Client: How can a small helical binder grip a surface where exposed hydrocarbon is mixed with serines and charges of both signs? My target is a MarR family transcriptional regulator from Leifsonia xyli subsp. xyli.

Target sequence: MAEKLSPEDVSAWRGFLRWSETVVAAVAADLASRSSMSVSDFEVAARLAEADGLPQGELASSLEWSASRLSHQLKRMEQRQLIMREATGHGRALTVTLTPVGRSEFVAAAHVHAESVRAHFLDRLEDADRAVIRRGAAAGSAEATPNAGPVEGV

Starting 63-residue minibinder: SFEKQVLLHLKVFEKLLKKGEEVVENPEKFSDAEIEKLSNRIRGHAIVLAESLRELRRRARRR

This is the structural model for those sequences.
Amino acid sequence: MAEKLSPEDVSAWRGFLRWSETVVAAVAADLASRSSMSVSDFEVAARLAEADGLPQGELASSLEWSASRLSHQLKRMEQRQLIMREATGHGRALTVTLTPVGRSEFVAAAHVHAESVRAHFLDRLEDADRAVIRRGAAAGSAEATPNAGPVEGV
Amino acid sequence: SFEKQVLLHLKVFEKLLKKGEEVVENPEKFSDAEIEKLSNRIRGHAIVLAESLRELRRRARRR
């Protein structure tokens, strides 16, 4: 029979889940109060800032979002003049790009995001802790999405 | 076109600067958070516009 997790291992696992939720919520709150971008706005803009436009399907895959979720988000961002969509190549494919306004709002939000991530996450970690996280992220990325690049600068 | 996008961006920046004028006229009506948000937005727009103006010059020289 497989052995149960020890009480210490259960506590560590639940602590990881709880703390990750707490950090994510704190960063979202800072963005909402100190920037013009929601977390969802920021995630989309970050992917687009790394590339000179992305096909909408590729953007959805990079975010790990459903096509429906991305479509609704892009509609809201388009209405705010943050992105534009162009038909490219054959038929139905749309390429999504940041407008200059969208890039400007992203630059503003990136300062808030970086400060928040430091305050709620990075500054609470020692070098050894950060190394563990980097190793875990690299292993997961290599196994799940062999060709996916890391998200930089956000 | 790129030129039209830069003109649109300038109009957006003008609106941000008008908000800055409101702060100068009545600073007591704005919280620290509102000032920080406006400051960050002005900085971001200025950076991108400056880059856009340099790109307009580069495009003009290529023609």

Consultant: It must cover nonpolar patches while giving partners to the polar groups it shields from water. Every structure and outcome here is a computed prediction, not an assay result.

Client: Each step modifies the template, the best design so far. Binder Val48, on helix 2, rests against target Pro100, Arg103 and Ser104. Would you estimate that V48A strengthens, weakens or preserves binding?

Consultant: Weakens it greatly, by this estimate, and no reliable bound arrangement emerges. Losing two methyl groups probably leaves a hollow in the interface.

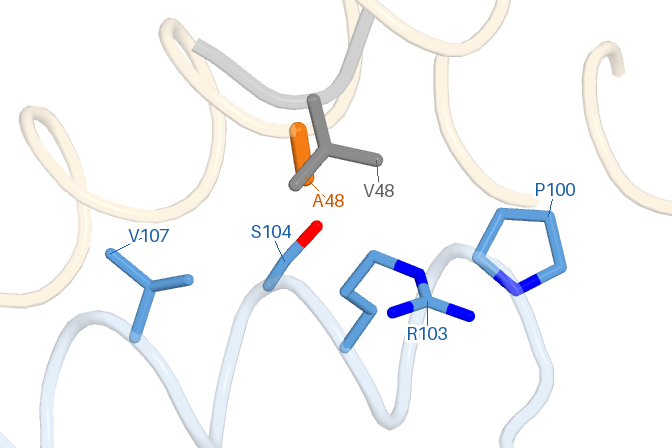
V48A beside target Pro100, Arg103, Ser104 and Val107, with the old side chain gray, the new one orange and target residues blue. The close-ups each come from a single predicted structure, whose polar contacts are dashed; the discussion ignores those that don't recur across predictions.

Client: Binder Arg41, on helix 2, forms a salt bridge with target Glu105. Predict which way R41A shifts affinity.

Consultant: Downward; affinity likely drops sharply, and the binder cannot be placed with confidence. Alanine presumably leaves that carboxylate without its positive partner.

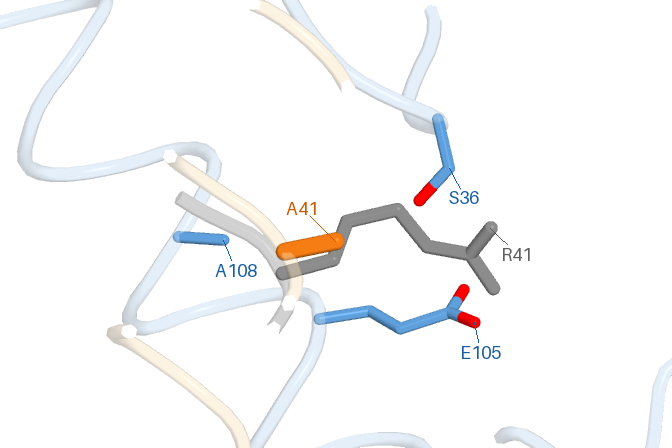
R41A with target Ser36, Glu105 and Ala108.

Client: On helix 2, Asn40 grazes target Arg34, Ala108 and Val112, while His45 meets target Val101 and Ser104 and hydrogen-bonds to Glu105. Is N40F with H45E favourable?

Consultant: Strongly unfavourable in the prediction, with no dependable complex. Glutamate may repel target Glu105, or phenylalanine may crowd the interface; their effects cannot be separated.

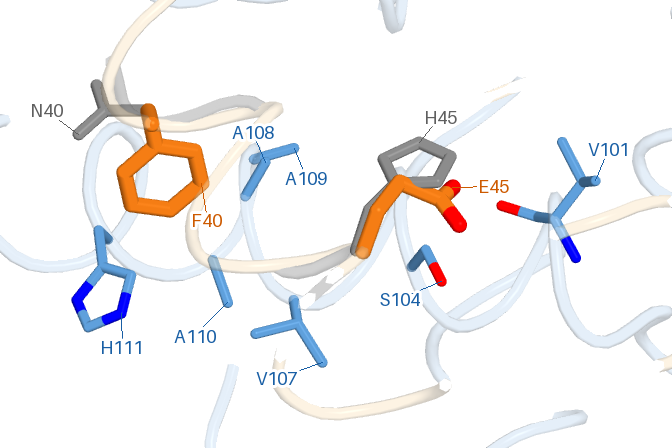
N40F and H45E, overlaid on the template's pose, with target Val101, Ser104 and Val107 through His111.

Client: Returning to Val48 and its contacts with target Pro100, Arg103 and Ser104, what is your estimate for V48L?

Consultant: Much weaker binding, by this estimate, without a trustworthy placement. Leucine is also nonpolar but reaches farther, so shape seems to matter here.

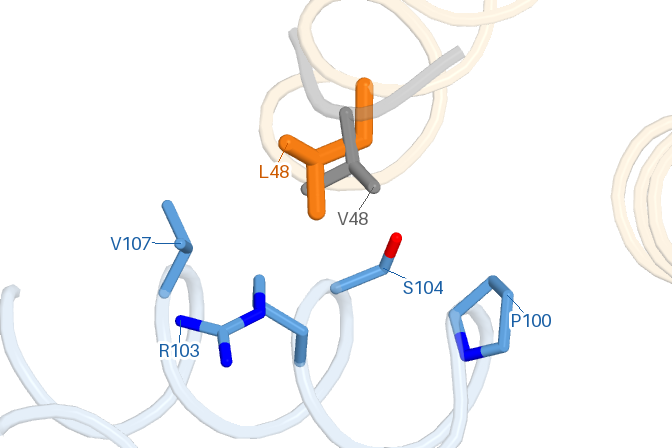
V48L near target Pro100, Arg103, Ser104 and Val107.

Client: Binder Gln5, on helix 1, lies against target Pro100. Which way does Q5H move affinity?

Consultant: Downward; affinity likely drops. Histidine touches target Met84 as well as Pro100, so these contacts do not explain the loss.

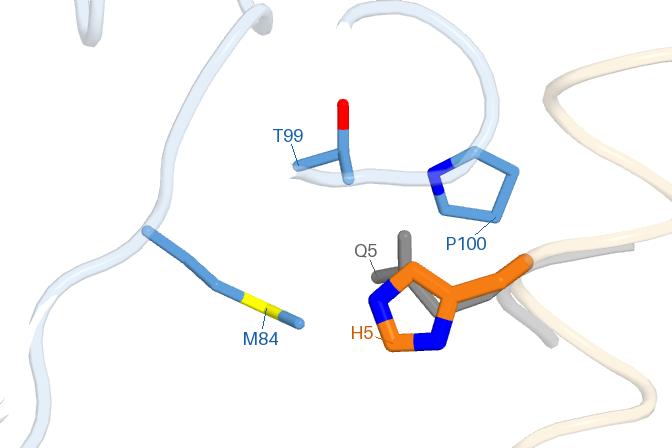
Q5H with target Met84, Thr99 and Pro100.

Client: Is R41Y, replacing the partner of target Glu105, favourable or unfavourable?

Consultant: Predicted to be very unfavourable, with no convincing bound structure. Tyrosine offers bulk and a hydrogen bond donor but, like alanine, no positive charge, which may be what matters.

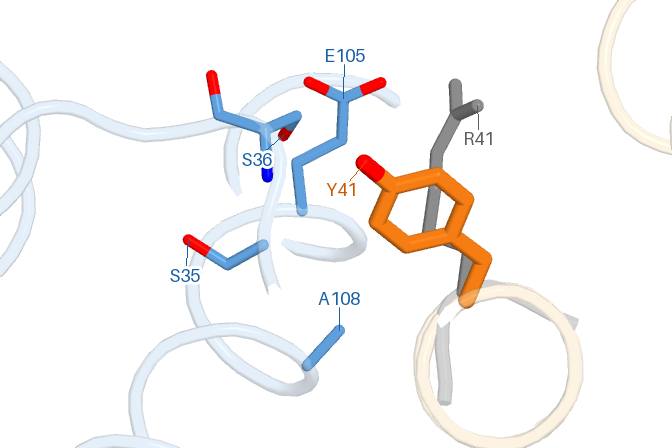
R41Y with target Ser35, Ser36, Glu105 and Ala108.

Client: How would you estimate R41E with V48L, altering both the bridge to target Glu105 and the contact around target Ser104?

Consultant: Far weaker binding, by this estimate, and no secure placement. Two acids would probably repel, but V48L is already damaging alone, so the charge reversal's share is unknown.

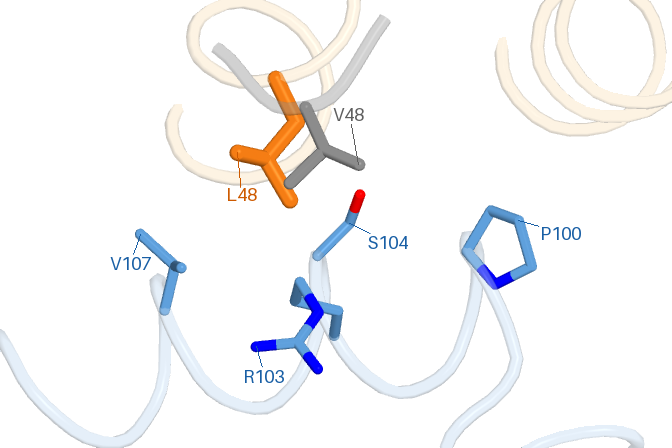
V48L from the double mutant, with target Pro100, Arg103, Ser104 and Val107.

Client: Binder Arg43, on helix 2, has no lasting target contact. Predict the direction for R43E.

Consultant: Neither direction; affinity likely stays about the same. Glutamate finds no steady partner either, probably why charge reversal is tolerated. The starting design remains the template.

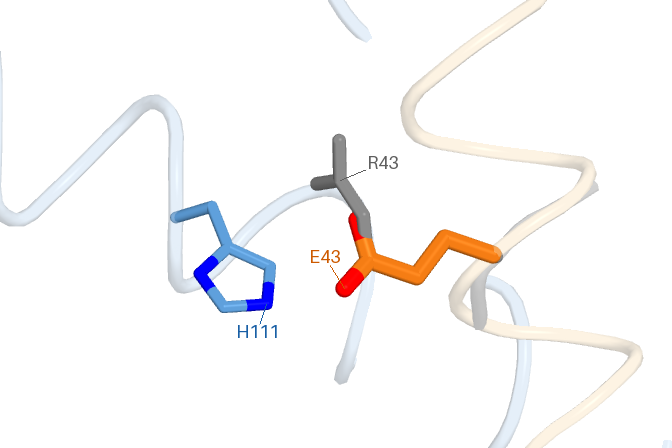
R43E with target His111.

Client: Binder Glu36, on helix 2, only brushes target Arg34. Is E36D favourable?

Consultant: Favourable, as modelled, and it enters the template. Aspartate forms a salt bridge with Arg34. Being one methylene shorter, it may hold the same charge in a better position, with less flexibility to lose.

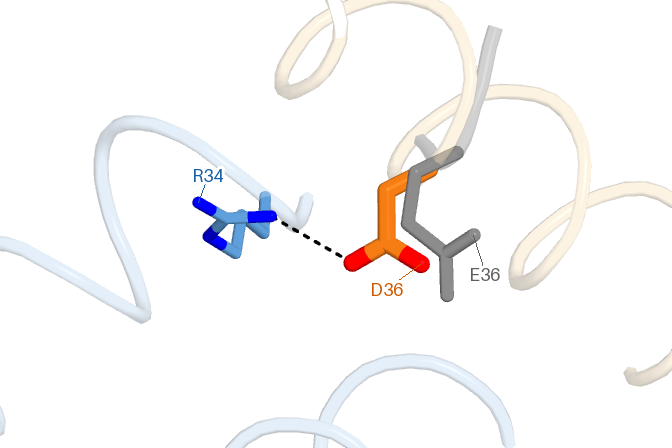
E36D with target Arg34.

Client: Leu53, on binder helix 2, makes no regular target contact. Does L53I strengthen, weaken or preserve binding?

Consultant: Roughly preserves it, by this estimate. Isoleucine also stays clear of the target, so the altered branching probably matters little. The template keeps leucine.

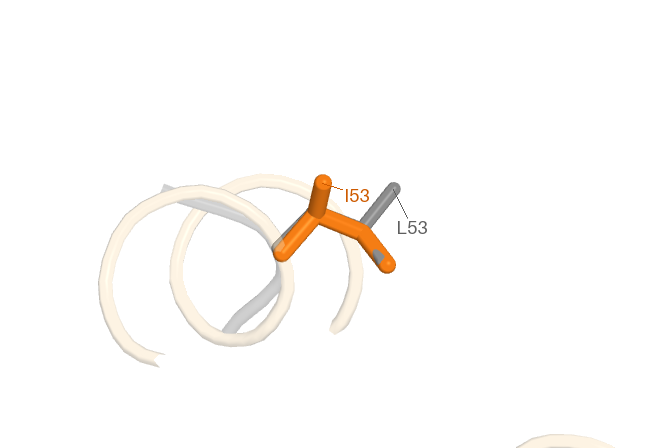
L53I, with no target residue close enough to draw.

Client: Predict the shift for V48S, at the valine facing target Pro100, Arg103 and Ser104.

Consultant: Downward; affinity likely falls steeply. Serine hydrogen-bonds to target Ser104 but loses Pro100 and Arg103. Elsewhere, binder Asp36 settles against target Arg34, Asn40 bonds to that residue's backbone, and Ile47 meets target Val107. These gains apparently cannot compensate; with alanine and leucine also faring poorly, the spot seems to need valine's compact nonpolar shape.

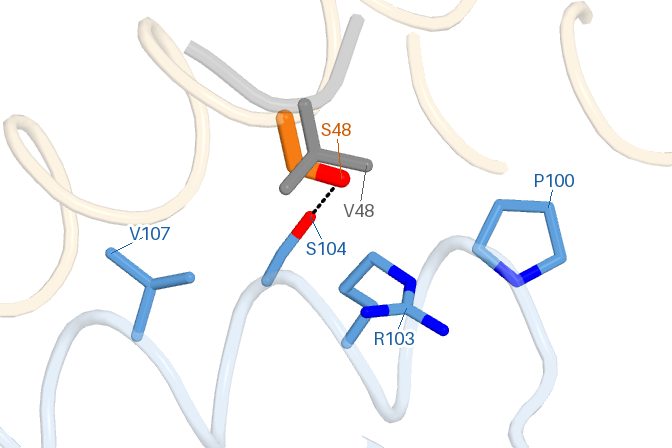
V48S with target Pro100, Arg103, Ser104 and Val107.

Client: Binder Gly20, on helix 1, has no sustained target contact. State whether G20A is favourable.

Consultant: Favourable in the prediction, so the template adopts it. Alanine makes no steady contact either, though binder Asn40 gains a hydrogen bond to the backbone of target Arg34. Alanine suits helices better than glycine and may steady the fold.

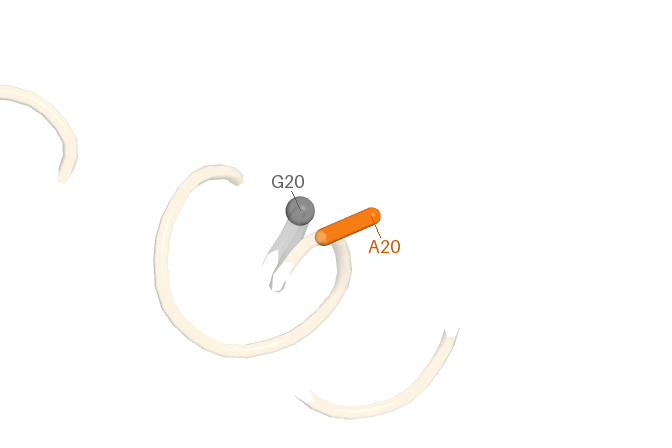
G20A, with no target residue near enough to show.

Client: Binder Asp36 now pairs with target Arg34. What is your estimate for D36I?

Consultant: It weakens binding, by this estimate. Isoleucine leans on Arg34 but cannot form the salt bridge, the likely cause. Binder Gln5 also loses touch with target Thr99, and binder Arg41 with target Ser36.

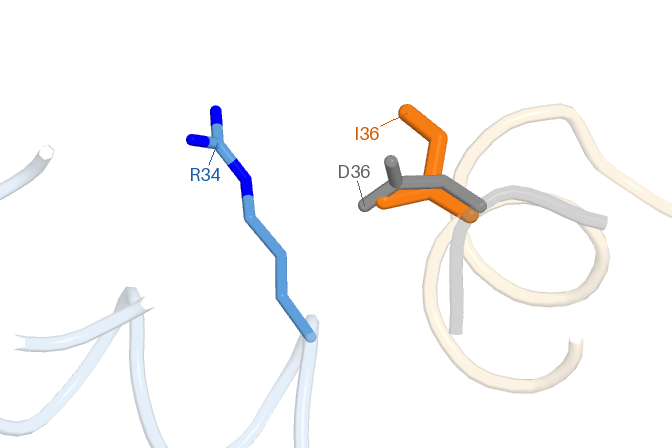
D36I with target Arg34.

Client: His9, on helix 1, contacts target Pro100 and Val101 and hydrogen-bonds to Ser104. Ser52, on helix 2, skims target Pro100. Which way does H9A with S52N shift affinity?

Consultant: Upward; affinity likely rises, and both join the template. Ala9 keeps Pro100 and Val101 without the hydrogen bond, while Asn52 remains marginal. Binder Ile47 and Val48 gain target Val107, and Val48 leaves Pro100. A smaller residue 9 may let the helices reseat, but neither mutation can be credited alone.

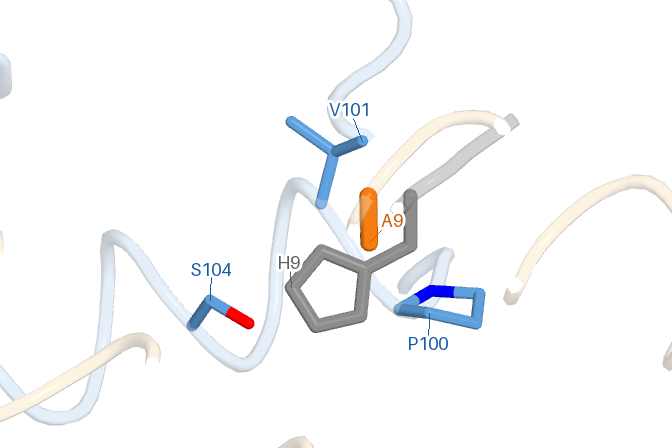
H9A from the double mutant, with target Pro100, Val101 and Ser104.

Client: In this template, Arg43 just reaches target His111. Is R43M favourable?

Consultant: Neither favourable nor unfavourable; it looks neutral in the prediction, so arginine stays. Methionine lies against His111, but this position, which also tolerates glutamate, seems too peripheral to matter much.

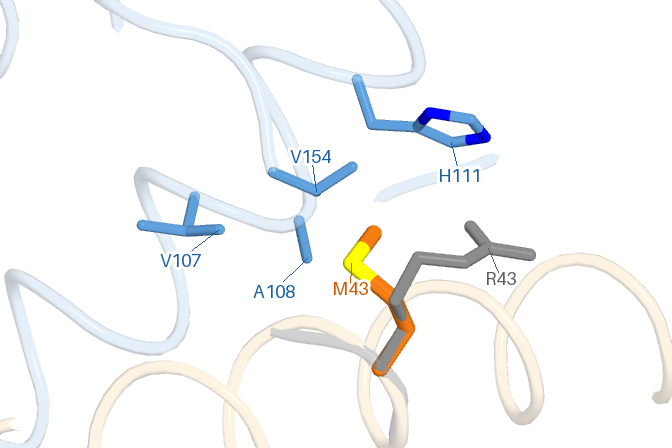
R43M with target Val107, Ala108, His111 and Val154.

Client: Lys37, on helix 2, lies along target Arg34 and Ser35. His45 touches target Ser104 and hydrogen-bonds to Glu105. How would you estimate K37A with H45N?

Consultant: Much weaker binding, by this estimate, with no credible complex. Alanine lacks lysine's reach, and asparagine may not reproduce histidine's fit or bond. Either could be responsible.

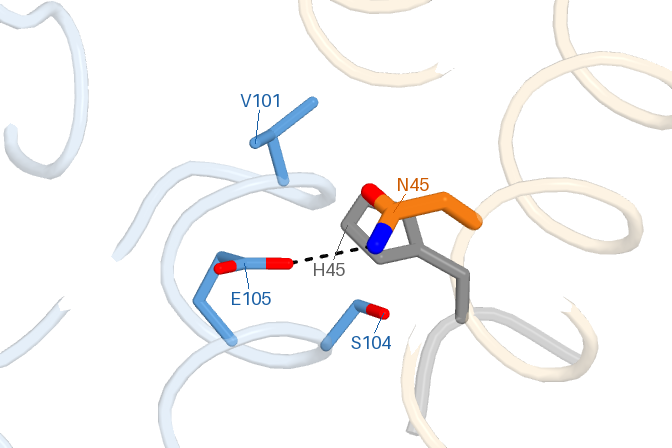
H45N from the double mutant, with target Val101, Ser104 and Glu105.

Client: Which design is best overall?

Consultant: The template carrying H9A, G20A, E36D and S52N. It is predicted to bind far better than the start, with a confidently modelled interface.

Its sequence: SFEKQVLLALKVFEKLLKKAEEVVENPEKFSDAEIDKLSNRIRGHAIVLAENLRELRRRARRR

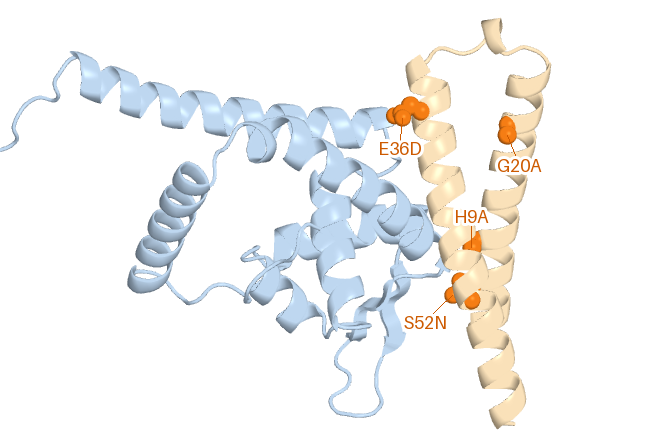
The final complex, with the target pale blue, the binder pale orange and side chains that differ from the start as orange spheres.

Client: What does this target want from a binder?

Consultant: The predictions favor an interface carried by helix 2: compact, nonpolar Val48 against target Arg103, Ser104 and Val107; positive Arg41 opposite target Glu105; and short, acidic Asp36 beside target Arg34. Binder Asn40 bonds to Arg34's backbone and Ile47 adds contact with Val107. Lys37 and His45 look worth keeping, as does Asn40, though each is changed only in paired mutations.

On helix 1, they favor Gln5 near target Pro100, nonpolar Val12 and Ala9 by target Val101, and helix-friendly Ala20, with Ala9 supported only alongside Asn52. Positions 43 and 53 appear tolerant. They argue against shrinking, lengthening or adding polarity to residue 48, removing the charge at 41 or 36, and placing histidine at 5.